Mutating an antibody Fv against DNA polymerase subunit beta

The target is DNA polymerase subunit beta from unclassified Eubacteriales: MKEITPEIQQMLEELKEEVLKIAGSDVKKIILFGSYARGDYEEESDIDVMILVGSDNSKKYDNEIVDTQTDLCIKYGKVVMPLFYSYQYYKEKENSMPLYINVKNEGVTVYDAA

The starting Fv, numbered sequentially along each chain, is: VH: EVKLLESGPGLVQPSQTLSLTCTVSGFSRTKTLISWVRQPPGKGLEWIAAIVGEKILKYNSALKSRLSINRDTSKSQVFLKMNSLQTEDTAIYFCTRLDFDDNKLYWGPGTMVTVSS VL: DIQMTQSPPSLSASLGDKVTITCQASQDLENFVAWYQQKPGKAPRQLIRYANTLALGTPSRFSGSGSGRDFSFSISNVASEDIASYYCLQRTSGFTFGAGTKLEIK

The predicted pose of the binder on its target:
Amino acid sequence: MKEITPEIQQMLEELKEEVLKIAGSDVKKIILFGSYARGDYEEESDIDVMILVGSDNSKKYDNEIVDTQTDLCIKYGKVVMPLFYSYQYYKEKENSMPLYINVKNEGVTVYDAA
Amino acid sequence: EVKLLESGPGLVQPSQTLSLTCTVSGFSRTKTLISWVRQPPGKGLEWIAAIVGEKILKYNSALKSRLSINRDTSKSQVFLKMNSLQTEDTAIYFCTRLDFDDNKLYWGPGTMVTVSS
Amino acid sequence: DIQMTQSPPSLSASLGDKVTITCQASQDLENFVAWYQQKPGKAPRQLIRYANTLALGTPSRFSGSGSGRDFSFSISNVASEDIASYYCLQRTSGFTFGAGTKLEIK
Repeated sequence: MKEITPEIQQMLEELKEEVLKIAGSDVKKIILFGSYARGDYEEESDIDVMILVGSDNSKKYDNEIVDTQTDLCIKYGKVVMPLFYSYQYYKEKENSMPLYINVKNEGVTVYDAA
Repeated sequence: EVKLLESGPGLVQPSQTLSLTCTVSGFSRTKTLISWVRQPPGKGLEWIAAIVGEKILKYNSALKSRLSINRDTSKSQVFLKMNSLQTEDTAIYFCTRLDFDDNKLYWGPGTMVTVSS
Repeated sequence: DIQMTQSPPSLSASLGDKVTITCQASQDLENFVAWYQQKPGKAPRQLIRYANTLALGTPSRFSGSGSGRDFSFSISNVASEDIASYYCLQRTSGFTFGAGTKLEIK
């Protein structure tokens, strides 16, 4: 089981700060998931991050995160995948959709508004 | 061993569109960062654009309105287009790769582009 | 965009001299600065990464220092093979090269 390195922790903190600048109080939760959360990542593995927002239209942030995503990839030499999802839909499906079940069971919380 | 080779038109006229291809050969990851850097004769290095995977793009803000970068991973090629060429776009254009294992830039030999009437 | 102000634009040195090149960044870069050497007609080669860490194969007479916004690169015991242009590079937000420093030997 591989631990999250201090470098990756710093990258996630920077991502959190930029996400909060973009979406403000609309951000409900930020969760690391996938192989980095499980500790079984490979060198080419993406760093998967779910950003749960209160707005019904989570897709409105997709274009706003691209510069942050690219800058972090260049700075840290890792591929980070920040994905915006509806918090309400996640809560409705967290026990039924395979992706959300995995995020609930294996995810590492980076930020929680509550 | 991963190698980069640029190809382009050599001589183009002002107002035309530049099309450059970077071919990546040897063992390579599909999600490597590829970028373009240019160098006018006798002058310094200027970064132009980068692509990670197929969809993560960044452009030099001063050139952004004239640029597009895209990637065909099935052919291991990255393409740069630059519209509305002017004589100051005359430069050697380098393809570079950021290797995510050693966090180091690797450079192709470059291709000369001359913009002249 | 991040600016990198490199000085001097050129240097003339004797063999055995120590020379120093500086870069100032428009914002805090922590240690995310690299130094490149480019010989005439060749692609650039990385000498220093993370401000002060020698890249593999870099001779020990090359060194780097600094953090934040102020960075230095030095060559001790300058040799004829060091005739080149030198560039700092930031990669915290896109890529920005310094304008370059041309080193000549007297």

All structures and outcomes described here are computed predictions that no experiment has verified.

With the starting Fv as the parent, what follows from mutating heavy Leu98 to Pro, light Phe32 to Ile and light Arg91 to Gln?

Prediction: Computed binding goes down, and the parent is kept. Light Arg91 hydrogen bonds to the backbone of target Ile74 and Lys75, whereas Gln only brushes them. Light Ile32 still lies against target Lys75 and heavy Pro98 meets target Gly77, but the pose shifts and heavy Phe100 leaves target Gly77 and Val79. No single mutation can be assigned the blame.

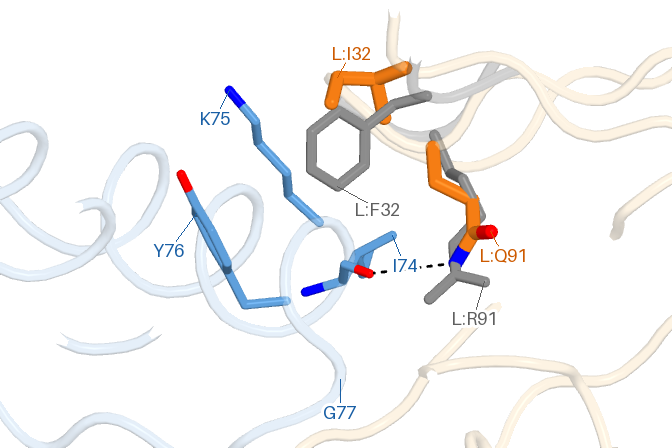
Light Arg91 to Gln and Phe32 to Ile near target Ile74 and Lys75, with old side chains gray, new ones orange and target residues blue. The close-ups each come from a single predicted structure, whose polar contacts are dashed; the text follows the consensus of the predictions, so the two can differ.

How does a candidate with heavy Leu57 to Gly, light Phe32 to Leu and light Arg91 to Lys fare?

Prediction: These mutations are expected to hurt and are dropped. Light Lys91 keeps the hydrogen bond to target Ile74 but not the backbone bond to target Lys75, although light Leu32 still touches that lysine. Heavy position 57 loses its backbone hydrogen bond to target Thr70, perhaps because glycine loosens the loop.

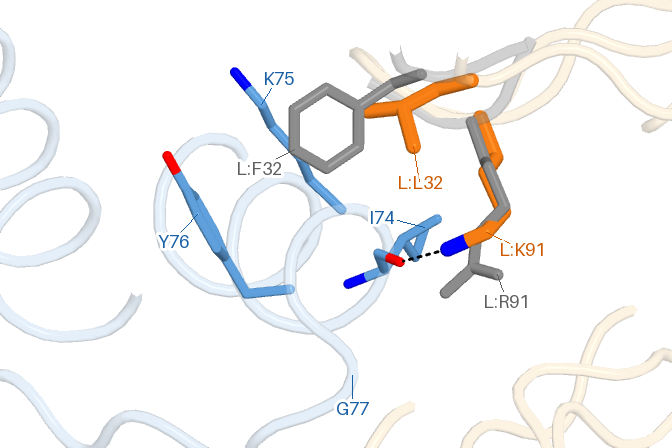
Light Arg91 to Lys and Phe32 to Leu beside target Ile74 through Gly77.

What does heavy Val52 to Ile do on its own?

Prediction: Computed binding is about the same, so Val stays. Valine only grazes target Val79, while the larger isoleucine rests against target Cys73. That modest nonpolar contact seems too small a gain to matter.

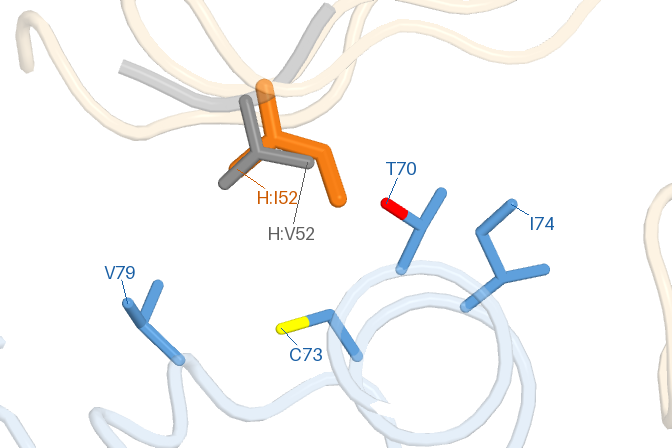
Heavy Val52 to Ile with target Cys73 and Val79.

What if heavy Leu98 to Tyr is combined with light Phe32 to Ile and light Phe95 to Tyr?

Prediction: The combination is predicted to destabilize the complex severely and is discarded. In the parent, light Phe95 sits against target Ile74, heavy Leu98 lies at that residue's edge, and light Phe32 covers target Lys75. The tyrosines may crowd the space around Ile74, but this candidate cannot be placed reliably on the target, so there are no new contacts to support the idea.

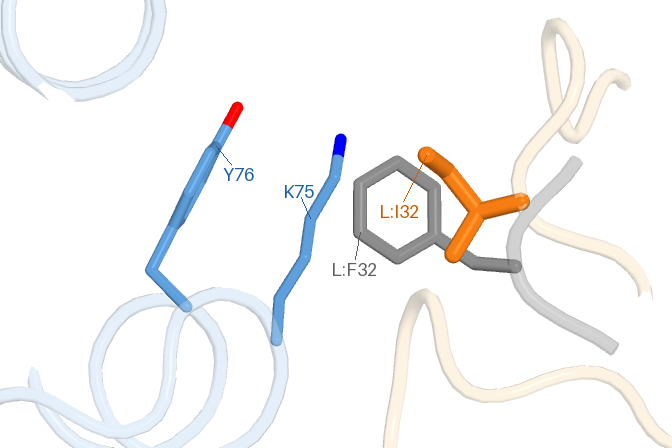
Light Phe32 to Ile with target Lys75 and Tyr76.

What is the effect of light Phe32 to Lys alone?

Prediction: It is predicted to impair binding, and Phe is retained. The new lysine still lies along target Lys75, but nearby light Glu30 loses its salt bridge to that residue and its hydrogen bond to target Gln10. A positive charge beside Lys75 plausibly repels it and competes for the glutamate.

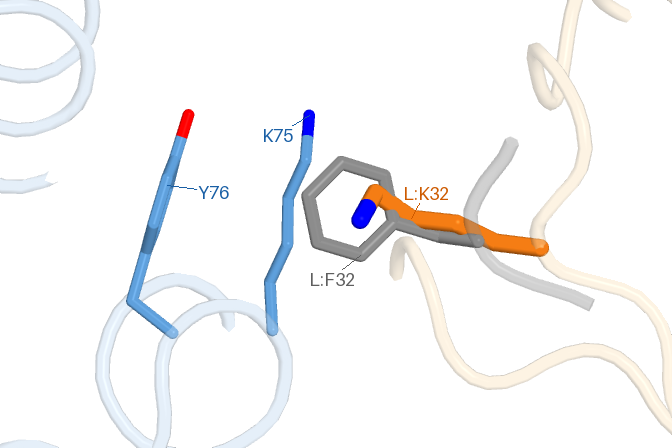
Light Phe32 to Lys next to target Lys75 and Tyr76.

How do heavy Ile56 to Ser, light Phe32 to Ser and light Ser93 to Tyr act together?

Prediction: The set is computed to be unfavorable, and the parent stands. Heavy Ser56 trades close contact with target Gln69 and Thr70 for a hydrogen bond to Gln69. Light Ser32 hardly reaches target Lys75, and light Tyr93 gives up the hydrogen bond to target Asp71. The small serines probably bury too little surface, though their effects are not separated from the tyrosine's.

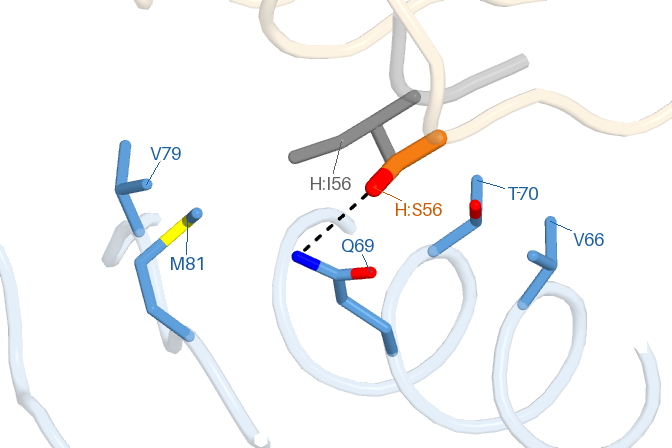
Heavy Ile56 to Ser with target Gln69 and Thr70.

What happens when light Phe32 is mutated to Glu?

Prediction: The mutation is expected to be roughly neutral and is not adopted. Glu replaces the ring's contact with target Lys75 by a salt bridge, but also comes near the like charge of target Glu14. The pose shifts, gaining heavy chain contacts at target Glu44 and losing others at target Asp46, Gln69 and Thr70. An acid appears to suit this spot better than a lysine, yet its gains and costs seem to cancel.

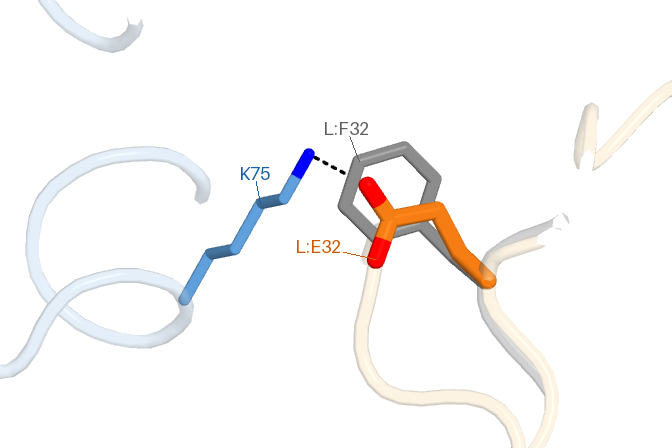
Light Phe32 to Glu at target Lys75, with the old binder laid onto the new pose.

What comes of mutating heavy Ile56 to Leu?

Prediction: Computed binding goes up, and this candidate becomes the parent. Both isomers lie against target Gln69 and Thr70. Elsewhere, backbone hydrogen bonds from heavy Leu57 to target Thr70 and from light Gly94 to target Asp71 disappear, so the contacts do not explain the gain. Leucine branches farther from the backbone and may simply fit with less strain.

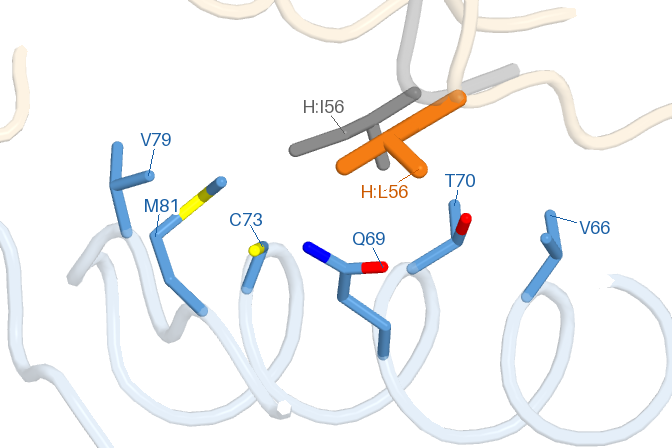
Heavy Ile56 to Leu among target Val66, Gln69, Thr70 and Cys73.

In the parent that now carries heavy Leu56, what does heavy Lys31 to Arg do?

Prediction: Predicted binding hardly moves, leaving the parent unchanged. Arginine, like lysine, forms a salt bridge with target Asp46 and touches target Val79. Either long, positive side chain appears able to do this job.

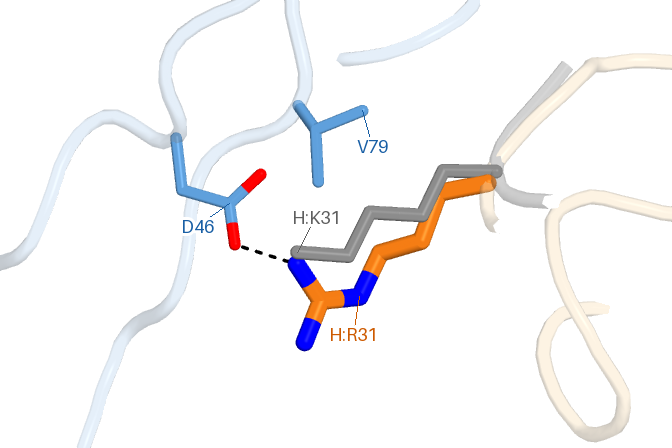
Heavy Lys31 to Arg with target Asp46 and Val79.

How does the complex respond to heavy Arg29 to His, light Glu30 to Gly and light Arg91 to Ile?

Prediction: Its computed stability is about the same, and the mutations are not kept. Heavy His29 lets go of target Glu44, light Gly30 loses the links to target Gln10 and Lys75, and light Ile91 loses the hydrogen bonds to the target backbone. In possible compensation, light Glu30 is no longer there to repel target Glu14, heavy Lys58 gains a salt bridge to target Asp67, and light Tyr50 bonds to the backbone of target Lys75.

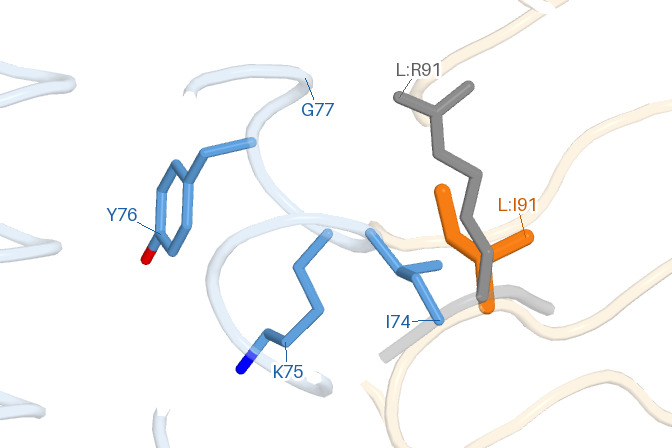
Light Arg91 to Ile beside target Ile74 through Gly77.

What results from heavy Lys31 to Arg, heavy Lys58 to Arg and light Ser93 to Arg?

Prediction: The arginines are predicted to destabilize the complex and are set aside. Heavy Arg31 and Arg58 preserve the salt bridges to target Asp46 and Asp71, respectively, while light Arg93 only skims Asp71, as the parent's serine does. These contacts give no clear cause. Since Arg31 alone is neutral, crowding of bulky positive groups near Asp71 is one possibility.

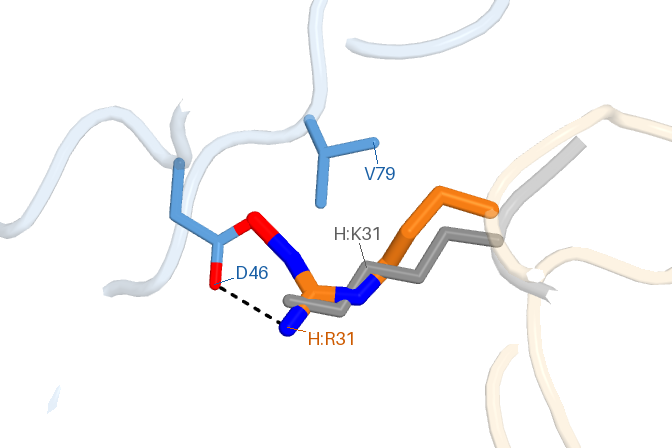
Heavy Lys31 to Arg near target Asp46 and Val79.

What about a candidate carrying heavy Phe100 to Ile, light Arg91 to Val and light Thr92 to His?

Prediction: This set is expected to hurt, so the parent remains. Heavy Ile100 makes a backbone hydrogen bond to target Lys78 but lacks the ring's contact with target Gly77 and Val79. Light Val91 loses the hydrogen bonds to target Ile74 and Lys75, while light His92 adds one to Lys75. The new polar links apparently fail to repay the losses.

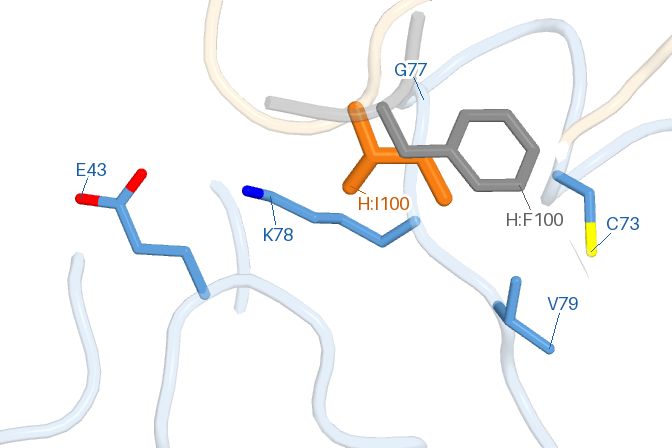
Heavy Phe100 to Ile with target Gly77, Lys78 and Val79.

Where do heavy Arg29 to Lys, heavy Val52 to Pro and light Thr92 to Gln lead?

Prediction: Computed binding goes down, and none is carried forward. Heavy Lys29 largely withdraws from target Glu44, heavy Pro52 makes only glancing contacts, and light Gln92 touches target Lys75 as threonine does. Heavy Lys31 also loses its snug fit against target Asp46 and Val79. Proline may distort its loop, but this candidate does not isolate that effect.

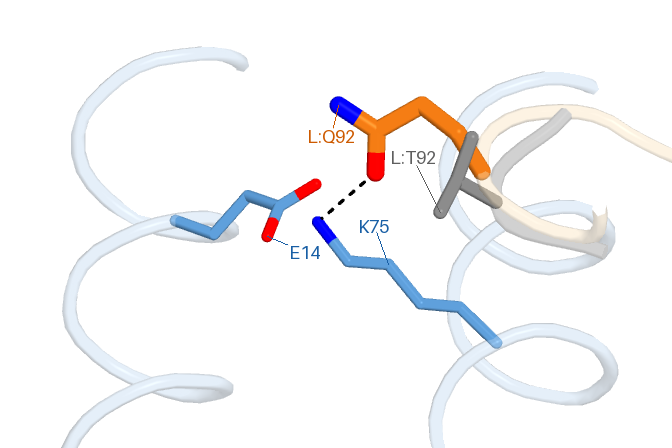
Light Thr92 to Gln with target Glu14 and Lys75.

What is the outcome of heavy Leu98 to Trp?

Prediction: The mutation is computed to be unfavorable, and Leu stays. Leucine lightly borders target Cys73, Ile74 and Gly77, while the much larger tryptophan merely grazes Ile74. Neighboring contacts rearrange, with heavy Phe100 gaining target Cys73 but losing target Val79. The indole seems to displace its neighbors without adding useful contact of its own.

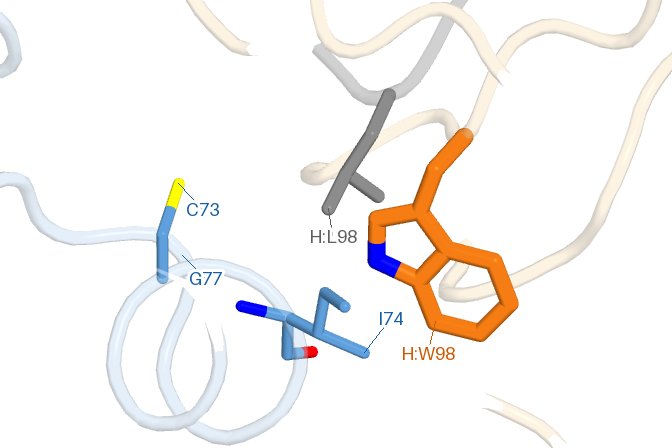
Heavy Leu98 to Trp near target Cys73, Ile74 and Gly77.

How does light Tyr50 to Ile compare with the parent?

Prediction: It is expected neither to help nor to hurt appreciably, so Tyr remains. The tyrosine hydrogen bonds to target Glu7, and isoleucine makes no lasting target contact. That bond is probably worth little, as is common when water can satisfy the same groups.

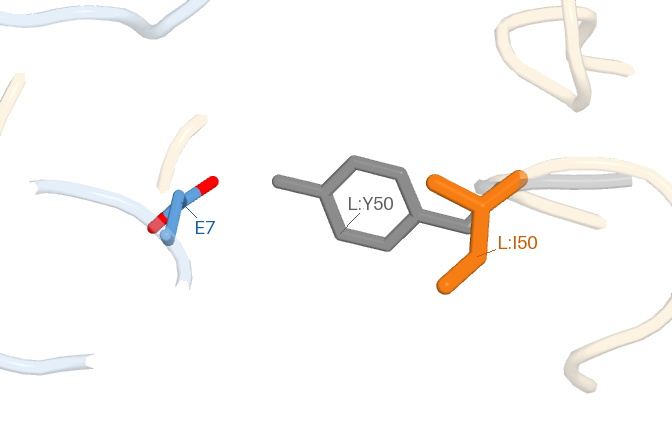
Light Tyr50 to Ile with target Glu7.

What do heavy Lys31 to Arg, heavy Thr32 to Val and heavy Val52 to Tyr do together?

Prediction: They are predicted to improve binding, and this candidate becomes the parent. Heavy Arg31 keeps the salt bridge to target Asp46 and adds hydrogen bonds to the backbone of target Glu43 and Glu44. Heavy Tyr52, replacing a valine that scarcely reaches the target, takes over the contact with target Val79 from heavy position 31. Heavy position 32 has no stable target contact before or after, while heavy Phe100 gains target Cys73 and Lys78. Because Arg31 alone is neutral, the tyrosine may be steering it toward the acidic loop, but the credit belongs to the set.

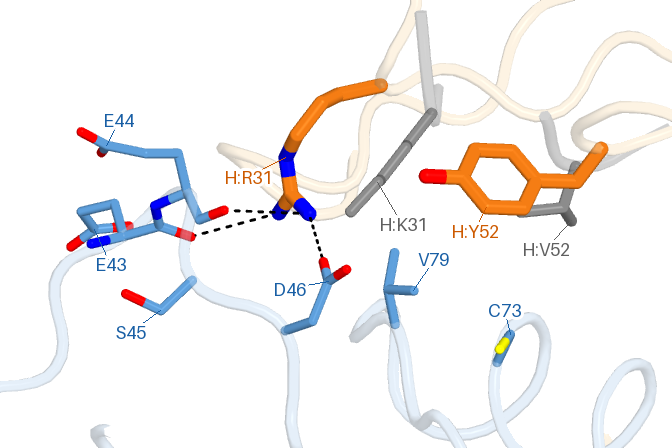
Heavy Lys31 to Arg and Val52 to Tyr with target Glu43, Glu44, Asp46 and Val79.

On this parent, what follows from heavy Phe100 to Tyr, heavy Asn103 to Asp and light Thr92 to Val?

Prediction: The mutations are predicted to impair binding and are dropped. Heavy Tyr100 hydrogen bonds to the backbone of target Ile74 but abandons target Cys73, Lys78 and Val79. Heavy Asp103 loses touch with target Gly77, while light Val92 stays against target Lys75. Heavy Tyr52 also leaves Val79, and heavy Arg31 loses its bond to target Glu43, suggesting that the new hydrogen bond comes with a poorer overall fit.

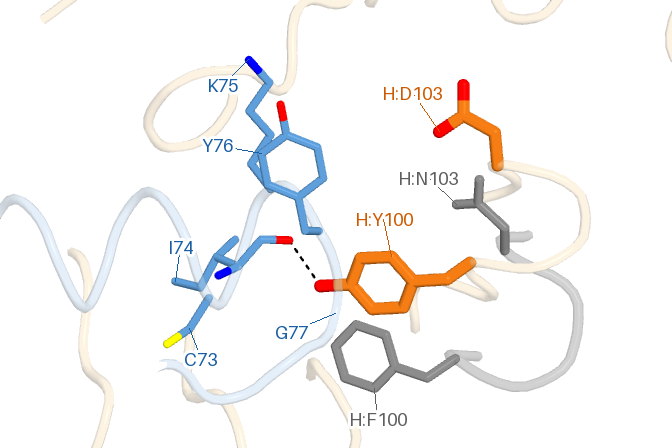
Heavy Phe100 to Tyr and Asn103 to Asp near target Cys73 through Gly77, with the old binder laid onto the new pose.

The best design overall carries heavy Lys31 to Arg, Thr32 to Val, Val52 to Tyr and Ile56 to Leu, with the light chain unchanged. Its predicted binding is far better than that of the starting Fv, and its interface is modelled with confidence.

Its sequence is: VH: EVKLLESGPGLVQPSQTLSLTCTVSGFSRTRVLISWVRQPPGKGLEWIAAIYGEKLLKYNSALKSRLSINRDTSKSQVFLKMNSLQTEDTAIYFCTRLDFDDNKLYWGPGTMVTVSS VL: DIQMTQSPPSLSASLGDKVTITCQASQDLENFVAWYQQKPGKAPRQLIRYANTLALGTPSRFSGSGSGRDFSFSISNVASEDIASYYCLQRTSGFTFGAGTKLEIK

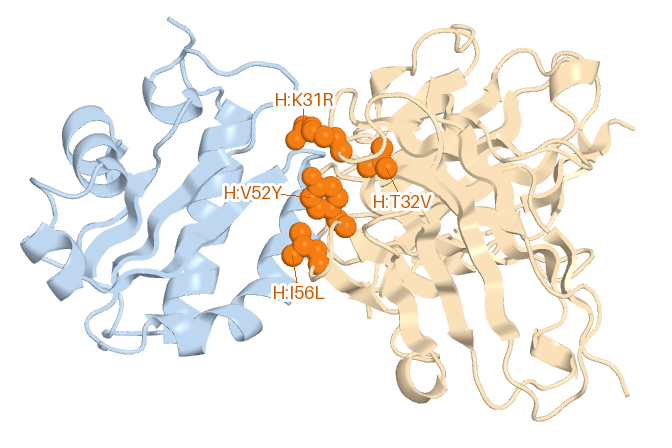
The final complex, with the target pale blue, the binder pale orange and the side chains that differ from the start as orange spheres.

The predictions favor a binder that covers target Cys73 through Val79 with nonpolar side chains and meets the nearby acids with positive ones. Heavy Leu33, heavy Leu98 and light Phe95 surround target Ile74, the rings of heavy Tyr52 and Phe100 cover target Val79, and leucine is preferred at heavy 56, beside target Gln69. Heavy Arg31, in the company of heavy Val32 and Tyr52, engages the target loop from Glu43 to Asp46, while heavy Lys58 pairs with target Asp67 and Asp71. Target Lys75 is held by light Glu30, Phe32, Arg91 and Thr92, although Glu is tolerated at light 32, and light 30 and 91 can be replaced without predicted cost in one combination.

The predictions disfavor lysine at light 32 and tryptophan at heavy 98. Less certainly, since the evidence comes from combined mutations, they argue against other replacements of heavy Leu98, smaller uncharged residues at light 32, replacing heavy Phe100, and clustering arginines near target Asp71. They favor keeping the nonpolar fit intact over trading it for an extra hydrogen bond.